Substitutions in a nanobody modelled against phosphoribosyl-AMP cyclohydrolase

Target, phosphoribosyl-AMP cyclohydrolase (possibly a single domain): MNTEPTWMAEVVFDENGLIPAIAQDAETGQILMVAWMSREALAETAATGRAVYWSRSRQRLWRKGEESGHAQDVHELRLDCDGDVILLKVHQNGGIACHTGRASCFYRRLEGTASQAEWITIDPVLKDPELIYK

Starting nanobody, numbered sequentially like the target: QVQLQESGGGLVQSGGSLRLSCAASRNTYRIIAAGWYRQAPGNQRELVASIRSDGGTKYVDSVKGRFTISRDIAENTVYLQMNSLNPEDTAVYYCKGLVKAGGVFRFYWGKGTQVTVSS

Structure prediction before any mutation:
Amino acid sequence: MNTEPTWMAEVVFDENGLIPAIAQDAETGQILMVAWMSREALAETAATGRAVYWSRSRQRLWRKGEESGHAQDVHELRLDCDGDVILLKVHQNGGIACHTGRASCFYRRLEGTASQAEWITIDPVLKDPELIYK
Amino acid sequence: QVQLQESGGGLVQSGGSLRLSCAASRNTYRIIAAGWYRQAPGNQRELVASIRSDGGTKYVDSVKGRFTISRDIAENTVYLQMNSLNPEDTAVYYCKGLVKAGGVFRFYWGKGTQVTVSS
């Protein structure tokens, strides 16, 4: 069938050859972001211990933060019960995982009444996005 | 606790060679994949080379053609052969490996080994 390692064979990629990946701060437990990994991205992450994703918009490997110094150092990889989601326990160098300049991409909370709910921004911008993405 | 251990560092003249080794502290801990990193004073720790579980390798541009990463599965050891060394290669070199122990896969850092290249 194939010659890949046993651990990789247990991973279930979707029809596009991708798997969702959750990055979680290894110390605080904060969920930082969700991205996608190809088989190649996962293999490189396992080899280097630095998070590598697949950019769906650019159709290429995304070595998050390697050039900026904001790389994610992986402490642990976990696979969900169905084998179709990866959890990366990481240290986010620089403390900014989100392109908005926030620590986490999950910075909006649903607030209000059942009839008048809104997504409210609840986390601060910690670094000016214009300074990150020149 | 499980540790990866580097060896083979030292002082070498410019143009010389060194071979670094990375091994697990216990023979029951299998190194599945690994990367070599280096850190010079005042700099961030940077990836130098990596080897995948299937044997595929990658290198950063600054070391291509001079450094070779390899893995001896039987000896459970990862190597970094460094040729044509220059003073800019001076750094502490770290192994980071994906290690299998009893069905569990985790990353471990080595303690680092100093490489000093004199002019």
């Amino acid at each position: 069938m194939n010659t890949e390692p046993t651990w990789m064979a247990e991973v279930v990629f979707d029809e596009n050859g991708l798997i969702p990946a959750i990055a979680q701060d290894a110390e605080t437990g904060q969920i930082l972001m969700v991205a996608w990994m190809s088989r190649e991205a996962l293999a490189e992450t396992a080899a280097t211990g630095r998070a590598v994703y697949w950019s769906r918009s650019r159709q290429r490997l995304w070595r998050k933060g390697e050039e900026s110094g904001h790389a994610q150092d992986v402490h642990e990889l976990r696979l969900d019960c169905d084998g179709d989601v990866i959890l990366l326990k990481v240290h986010q160098n620089g403390g900014i995982a989100c392109h908005t300049g926030r620590a986490s991409c999950f910075y909006r909370r649903l607030e209000g009444t059942a009839s008048q709910a809104e997504w409210i921004t609840i986390d601060p911008v910690l670094k000016d996005p214009e300074l990150i993405y020149k | 606790q499980v540790q990866l251990q580097e060896s083979g560092g030292g002082l070498v003249q410019s143009g010389g060679s060194l071979r670094l080794s990375c091994a697990a502290s216990r023979n029951t801990y299998r190194i599945i994949a690994a990367g070599w990193y280096r850190q010079a004073p005042g700099n961030q720790r940077e990836l130098v080379a990596s080897i995948r579980s299937d044997g595929g390798t990658k290198y950063v541009d600054s070391v291509k053609g001079r450094f070779t990463i390899s893995r001896d599965i039987a000896e459970n050891t990862v190597y970094l052969q460094m040729n044509s060394l220059n003073p800019e290669d001076t750094a502490v070199y770290y192994c980071k490996g994906l290690v299998k122990a009893g069905g569990v896969f985790r990353f471990y850092w080595g303690k680092g080994t100093q490489v000093t290249v004199s002019s």

Each reported effect rests on a predicted interface, so structures and outcomes alike are computed, not measured.

1. Swapped into the starting binder, Leu98Met + Phe105Tyr greatly boosts predicted binding. In CDR3, Leu98 only grazes target Ala46, whereas methionine packs against both Ala46 and Trp7. Position 105 trades a marginal contact with target Leu77 for one with Glu76. Methionine's longer, flexible reach is a plausible explanation, although neither substitution is isolated. Both are carried forward.

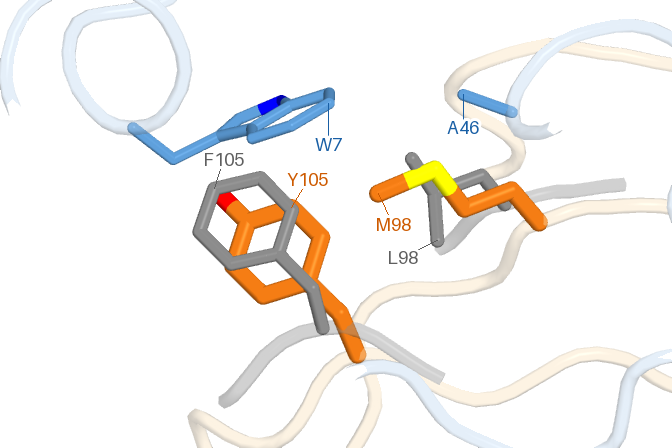
Leu98Met + Phe105Tyr with target Trp7 and Ala46, showing old side chains in gray, new ones in orange and target residues in blue. These views use one predicted model apiece and draw its polar contacts as dashes; only those that persist from model to model count as bonds in the text.

2. With Tyr29Asp + Val104Ile, predicted binding improves over the best design so far. Neither position 29 in CDR1 nor position 104 in CDR3 touches the target consistently, before or after, so the contacts do not explain the gain. Both substitutions are kept.

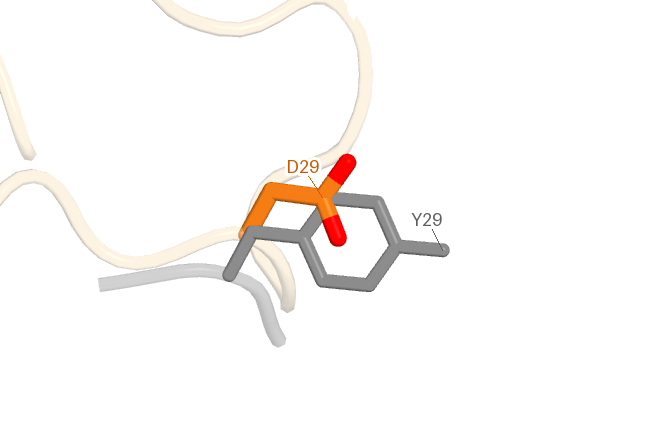
Tyr29Asp, with no target residue near enough to be drawn.

3. For Lys96Ser + Tyr108Trp, the predicted change in binding is a large decrease, and no reliable pose emerges. In CDR3, Lys96 packs on target Gly49 and hydrogen-bonds to the backbone of Gly49 and Val74, while Tyr108 only brushes His75. Serine is probably too short to bridge those backbone groups, making it the likelier cause. The pair is discarded.

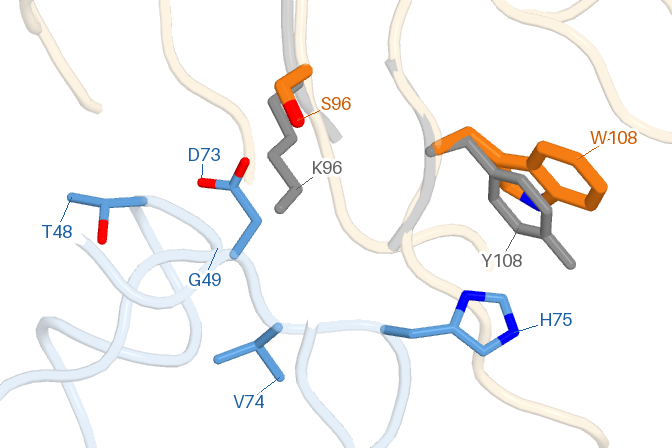
Lys96Ser + Tyr108Trp overlaid on the earlier pose, with target Gly49, Val74 and His75.

4. Ala34Tyr + Arg106Leu yields a binder predicted to be much looser, with no dependable placement on the target. Arg106 in CDR3 lies against target strand residues His75 and Glu76 and forms a salt bridge with the latter, which leucine cannot do. Ala34 in CDR1 barely meets target Ala47, and a tyrosine ring may not fit there. Either could be responsible, and neither is kept.

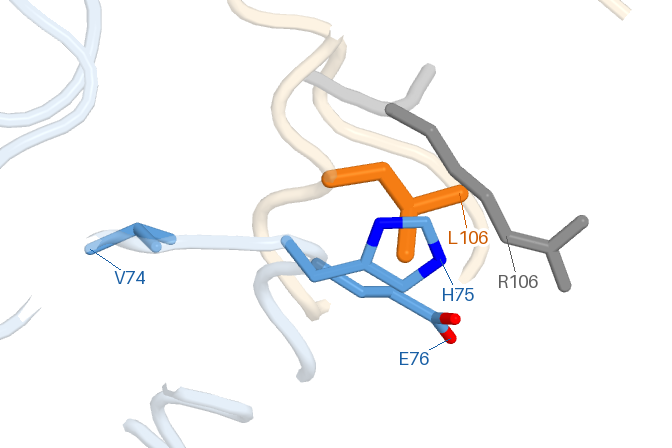
Arg106Leu overlaid on the earlier pose, with target Val74, His75 and Glu76.

5. Against the best design so far, Lys58Pro + Tyr105Phe is predicted to bind far worse. Lys58 in CDR2 forms salt bridges with Glu40 and Glu44 on a target helix, despite the like charge of target Arg63 nearby. Proline makes no lasting contact, while position 105 grazes target Glu76 with either ring. The lost charge pairing probably outweighs a new salt bridge between binder Lys96 and target Asp73. The pair is dropped.

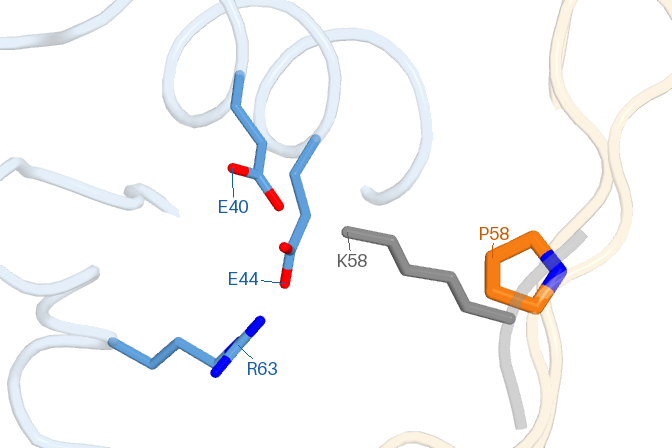
Lys58Pro with target Glu40, Glu44 and Arg63.

6. The binder is changed by Lys96Gln + Arg106Asp, and severe impairment of predicted binding follows, leaving the pose uncertain. Glutamine can donate hydrogen bonds but is shorter than lysine and uncharged, so it may serve the backbone of target Gly49 and Val74 poorly. Aspartate would put a negative charge beside target Glu76, the partner of Arg106. Both CDR3 positions keep their basic residues.

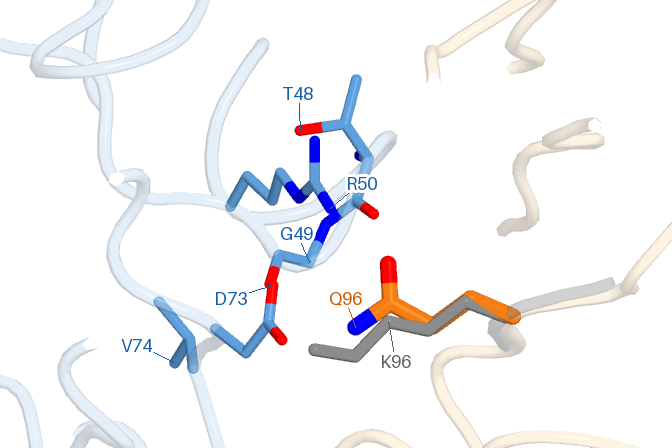
Lys96Gln overlaid on the earlier pose, with target Gly49, Asp73 and Val74.

7. Swapped into the best design so far, Ala33Pro + Arg106Thr sharply impairs predicted binding and gives no trustworthy pose. Threonine lacks the length and charge with which arginine engages target His75 and Glu76. Proline may also distort CDR1, where Ala33 lightly touches target Ala46 and Ala47. Losing Arg106 again accompanies a large loss, though always alongside another substitution. Neither change is retained.

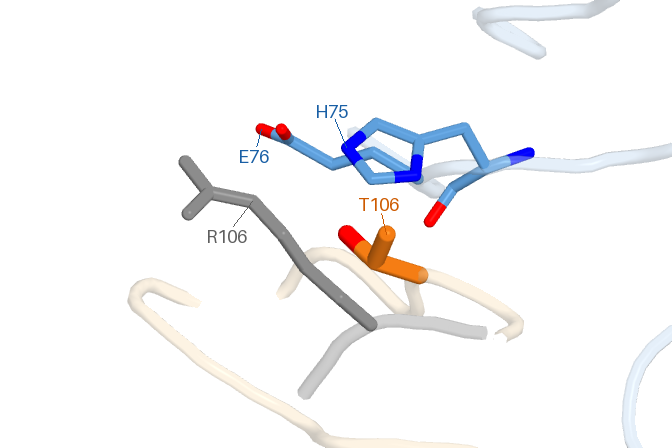
Arg106Thr overlaid on the earlier pose, with target His75 and Glu76.

8. With Asp29Tyr + Lys58Asn, predicted binding suffers. Short, neutral asparagine gives up the salt bridges to target Glu40 and Glu44 and finds no steady replacement. Position 29 remains out of contact, but its reversion undoes part of step 2 and may contribute. The pair is rejected.

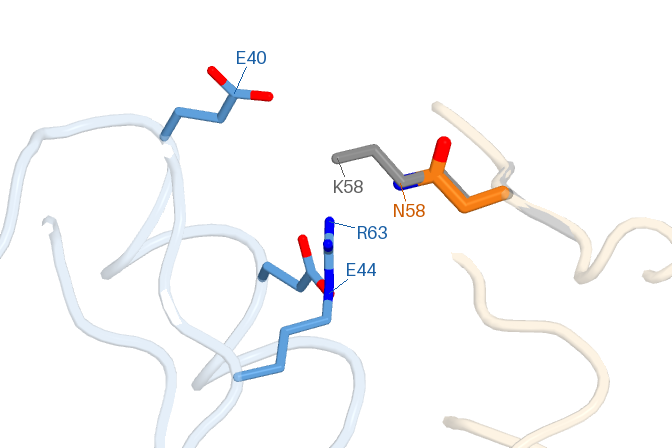
Lys58Asn with target Glu40, Glu44 and Arg63.

9. For Met98Leu + Tyr105Phe, the computed change in binding is a large decrease. This reverses step 1. Met98 lightly touches target Trp7 and Ala46 in the best design so far, whereas leucine reaches only Ala46. Position 105 still grazes target Glu76, but binder Arg106 stops packing on His75. The pair may therefore help seat CDR3 as a whole, and Met98 and Tyr105 stay.

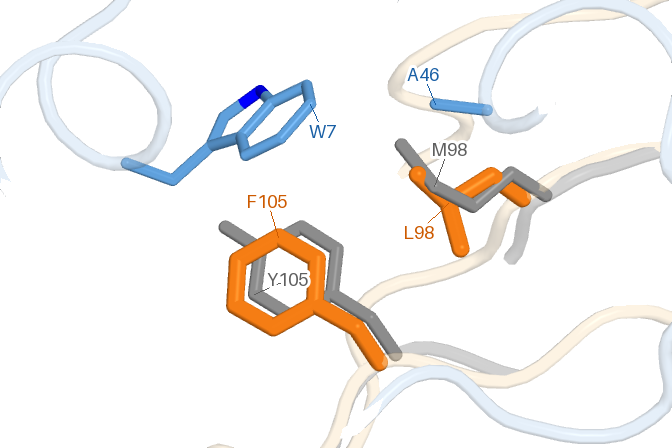
Met98Leu + Tyr105Phe with target Trp7 and Ala46.

10. Gly35Phe + Arg52Tyr yields a much looser binder in the prediction, without a credible pose. Gly35 in CDR1 makes a backbone-to-backbone hydrogen bond with target Ala47, an approach so close that a phenyl ring could obstruct it. Arg52 in CDR2 packs on the same alanine, and tyrosine there is stiffer and uncharged. Their effects cannot be separated, and both are discarded.

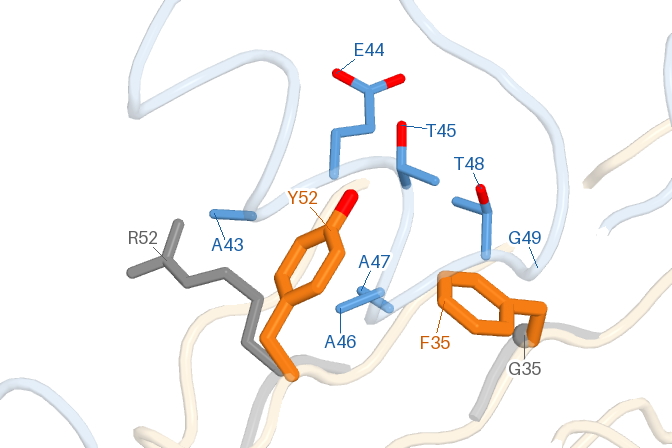
Gly35Phe + Arg52Tyr overlaid on the earlier pose, with target Ala43 through Gly49.

11. Relative to the best design so far, Arg52Gln + Lys58Arg is predicted to bind worse. Gln52 only skims target Ala43, Glu44 and Ala47, where arginine packs on Ala47. Arg58 packs and pairs with target Glu44 and remains near Arg63, but lacks lysine's bridge to Glu40, suggesting that charge alone is insufficient. Binder Ala33 gains packing on target Ala47, and binder Gln44 a hydrogen bond to the Gly69 backbone, apparently without compensating. Neither substitution is kept.

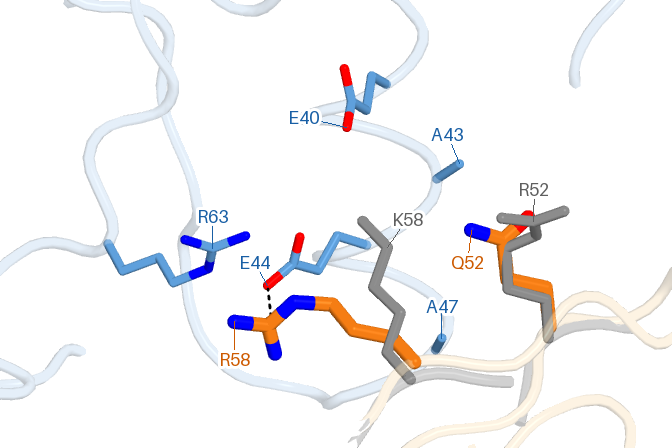
Arg52Gln + Lys58Arg with target Glu40, Ala43, Glu44, Ala47 and Arg63.

12. The binder is changed by Lys58Asn + Met98Leu, and a large impairment is predicted. The bridges to target Glu40 and Glu44 disappear, as does the light contact with Trp7. As in step 9, binder Arg106 loses its packing on target His75. The drop exceeds that of step 8, which also carries Asn58, hinting that Met98 matters in itself. The pair is set aside.

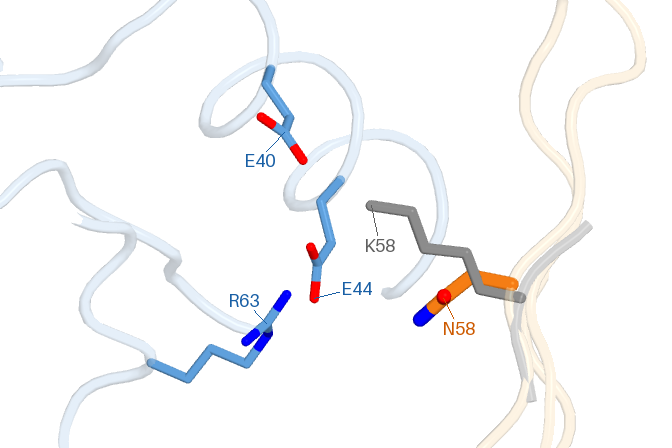
Lys58Asn with target Glu40, Glu44 and Arg63.

13. Introduced into the best design so far, Phe107His + Tyr108Ser strongly impairs predicted binding, and the pose is unresolved. Phe107 in CDR3 packs among target Ala46, Gly49, Val74, His75 and Leu77, and shares a backbone hydrogen bond with His75. Smaller, polar histidine probably suits this largely hydrophobic patch poorly, while serine removes the ring that brushes His75. Both are rejected.

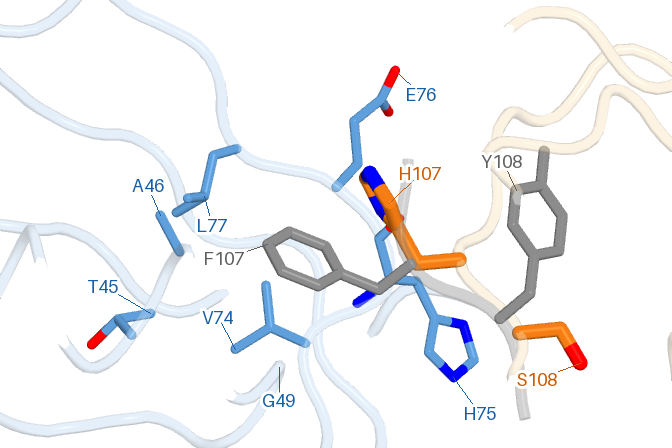
Phe107His + Tyr108Ser with target Ala46, Gly49, Val74, His75 and Leu77.

14. With Asp54Glu + Tyr108Trp, predicted binding improves. Position 54 in CDR2 grazes target Asn2 and Thr3 with either acid, but the broader tryptophan ring packs on His75, which tyrosine only brushes. Elsewhere, binder Gln44 gains hydrogen bonds to the backbone of target Glu67 and Gly69, and binder Arg52 gains a salt bridge with Glu40. Trp108 is the likelier contributor, and its success here points to Lys96Ser as the problem in step 3. Both substitutions are carried forward.

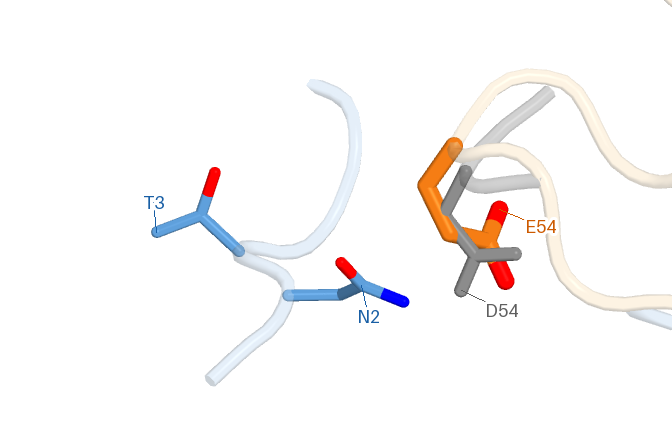
Asp54Glu with target Asn2 and Thr3.

15. For Ser50Asp + Trp108Met, the predicted change in binding is a large decrease. In CDR2, Asp50 packs on target Ala47 and Thr48, which serine barely reaches, but brings negative charge close to Glu44. Met108 loses the packing on target His75. Binder Arg106 also stops packing on His75 and Glu76, and binder Gln44 loses its bond to Glu67. Repulsion and looser CDR3 packing plausibly outweigh new binder-to-target contacts from Ala33 to Ala47, Lys96 to Asp73 and Met98 to Trp7. The pair is discarded.

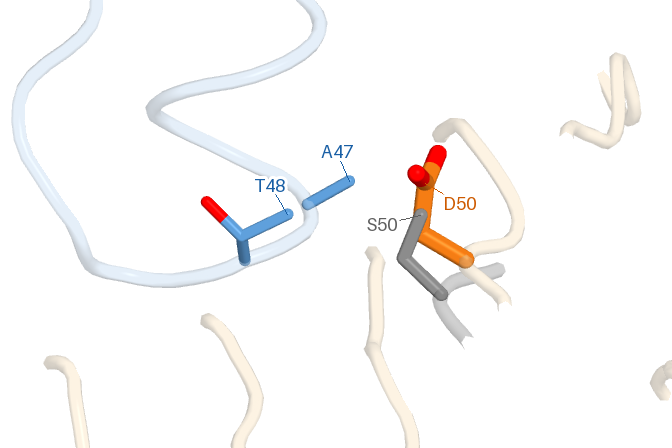
Ser50Asp with target Ala47 and Thr48.

The best design overall comes from step 14 and carries Tyr29Asp + Asp54Glu + Leu98Met + Val104Ile + Phe105Tyr + Tyr108Trp. Its interface is confidently modelled, and it is predicted to bind far better than the starting nanobody.

Final sequence: QVQLQESGGGLVQSGGSLRLSCAASRNTDRIIAAGWYRQAPGNQRELVASIRSEGGTKYVDSVKGRFTISRDIAENTVYLQMNSLNPEDTAVYYCKGMVKAGGIYRFWWGKGTQVTVSS

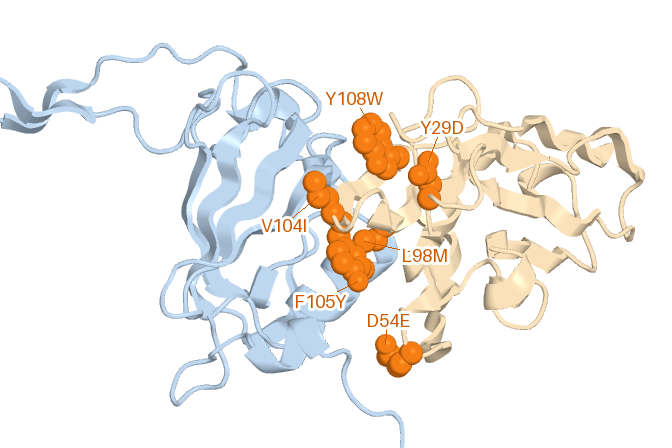
The final complex, with the target in pale blue, the binder in pale orange and side chains that differ from the start as orange spheres.

Although every step changes two positions, the predictions favor a consistent pattern. Along the target strand from Asp73 to Leu77, they favor a long hydrogen-bond donor, Lys96, at the Gly49 and Val74 backbone, a basic Arg106 beside Glu76, a hydrophobic Phe107 between strand and helix, and a broad Trp108 ring on His75. Flexible Met98, near target Trp7 and Ala46, is favored together with Tyr105. The target's acidic Glu40 and Glu44 are best met by binder Lys58 and Arg52, while binder Gly35 allows close backbone contact with Ala47. Framework residues Tyr37, Gln44, Arg45, Leu47 and Trp109 complete the interface but are never varied. The predictions disfavor removing the basic side chains, placing acids near target Glu44 or Glu76, adding bulk or proline at binder positions 33 to 35, and replacing the rings at 107 and 108 with smaller or non-aromatic side chains.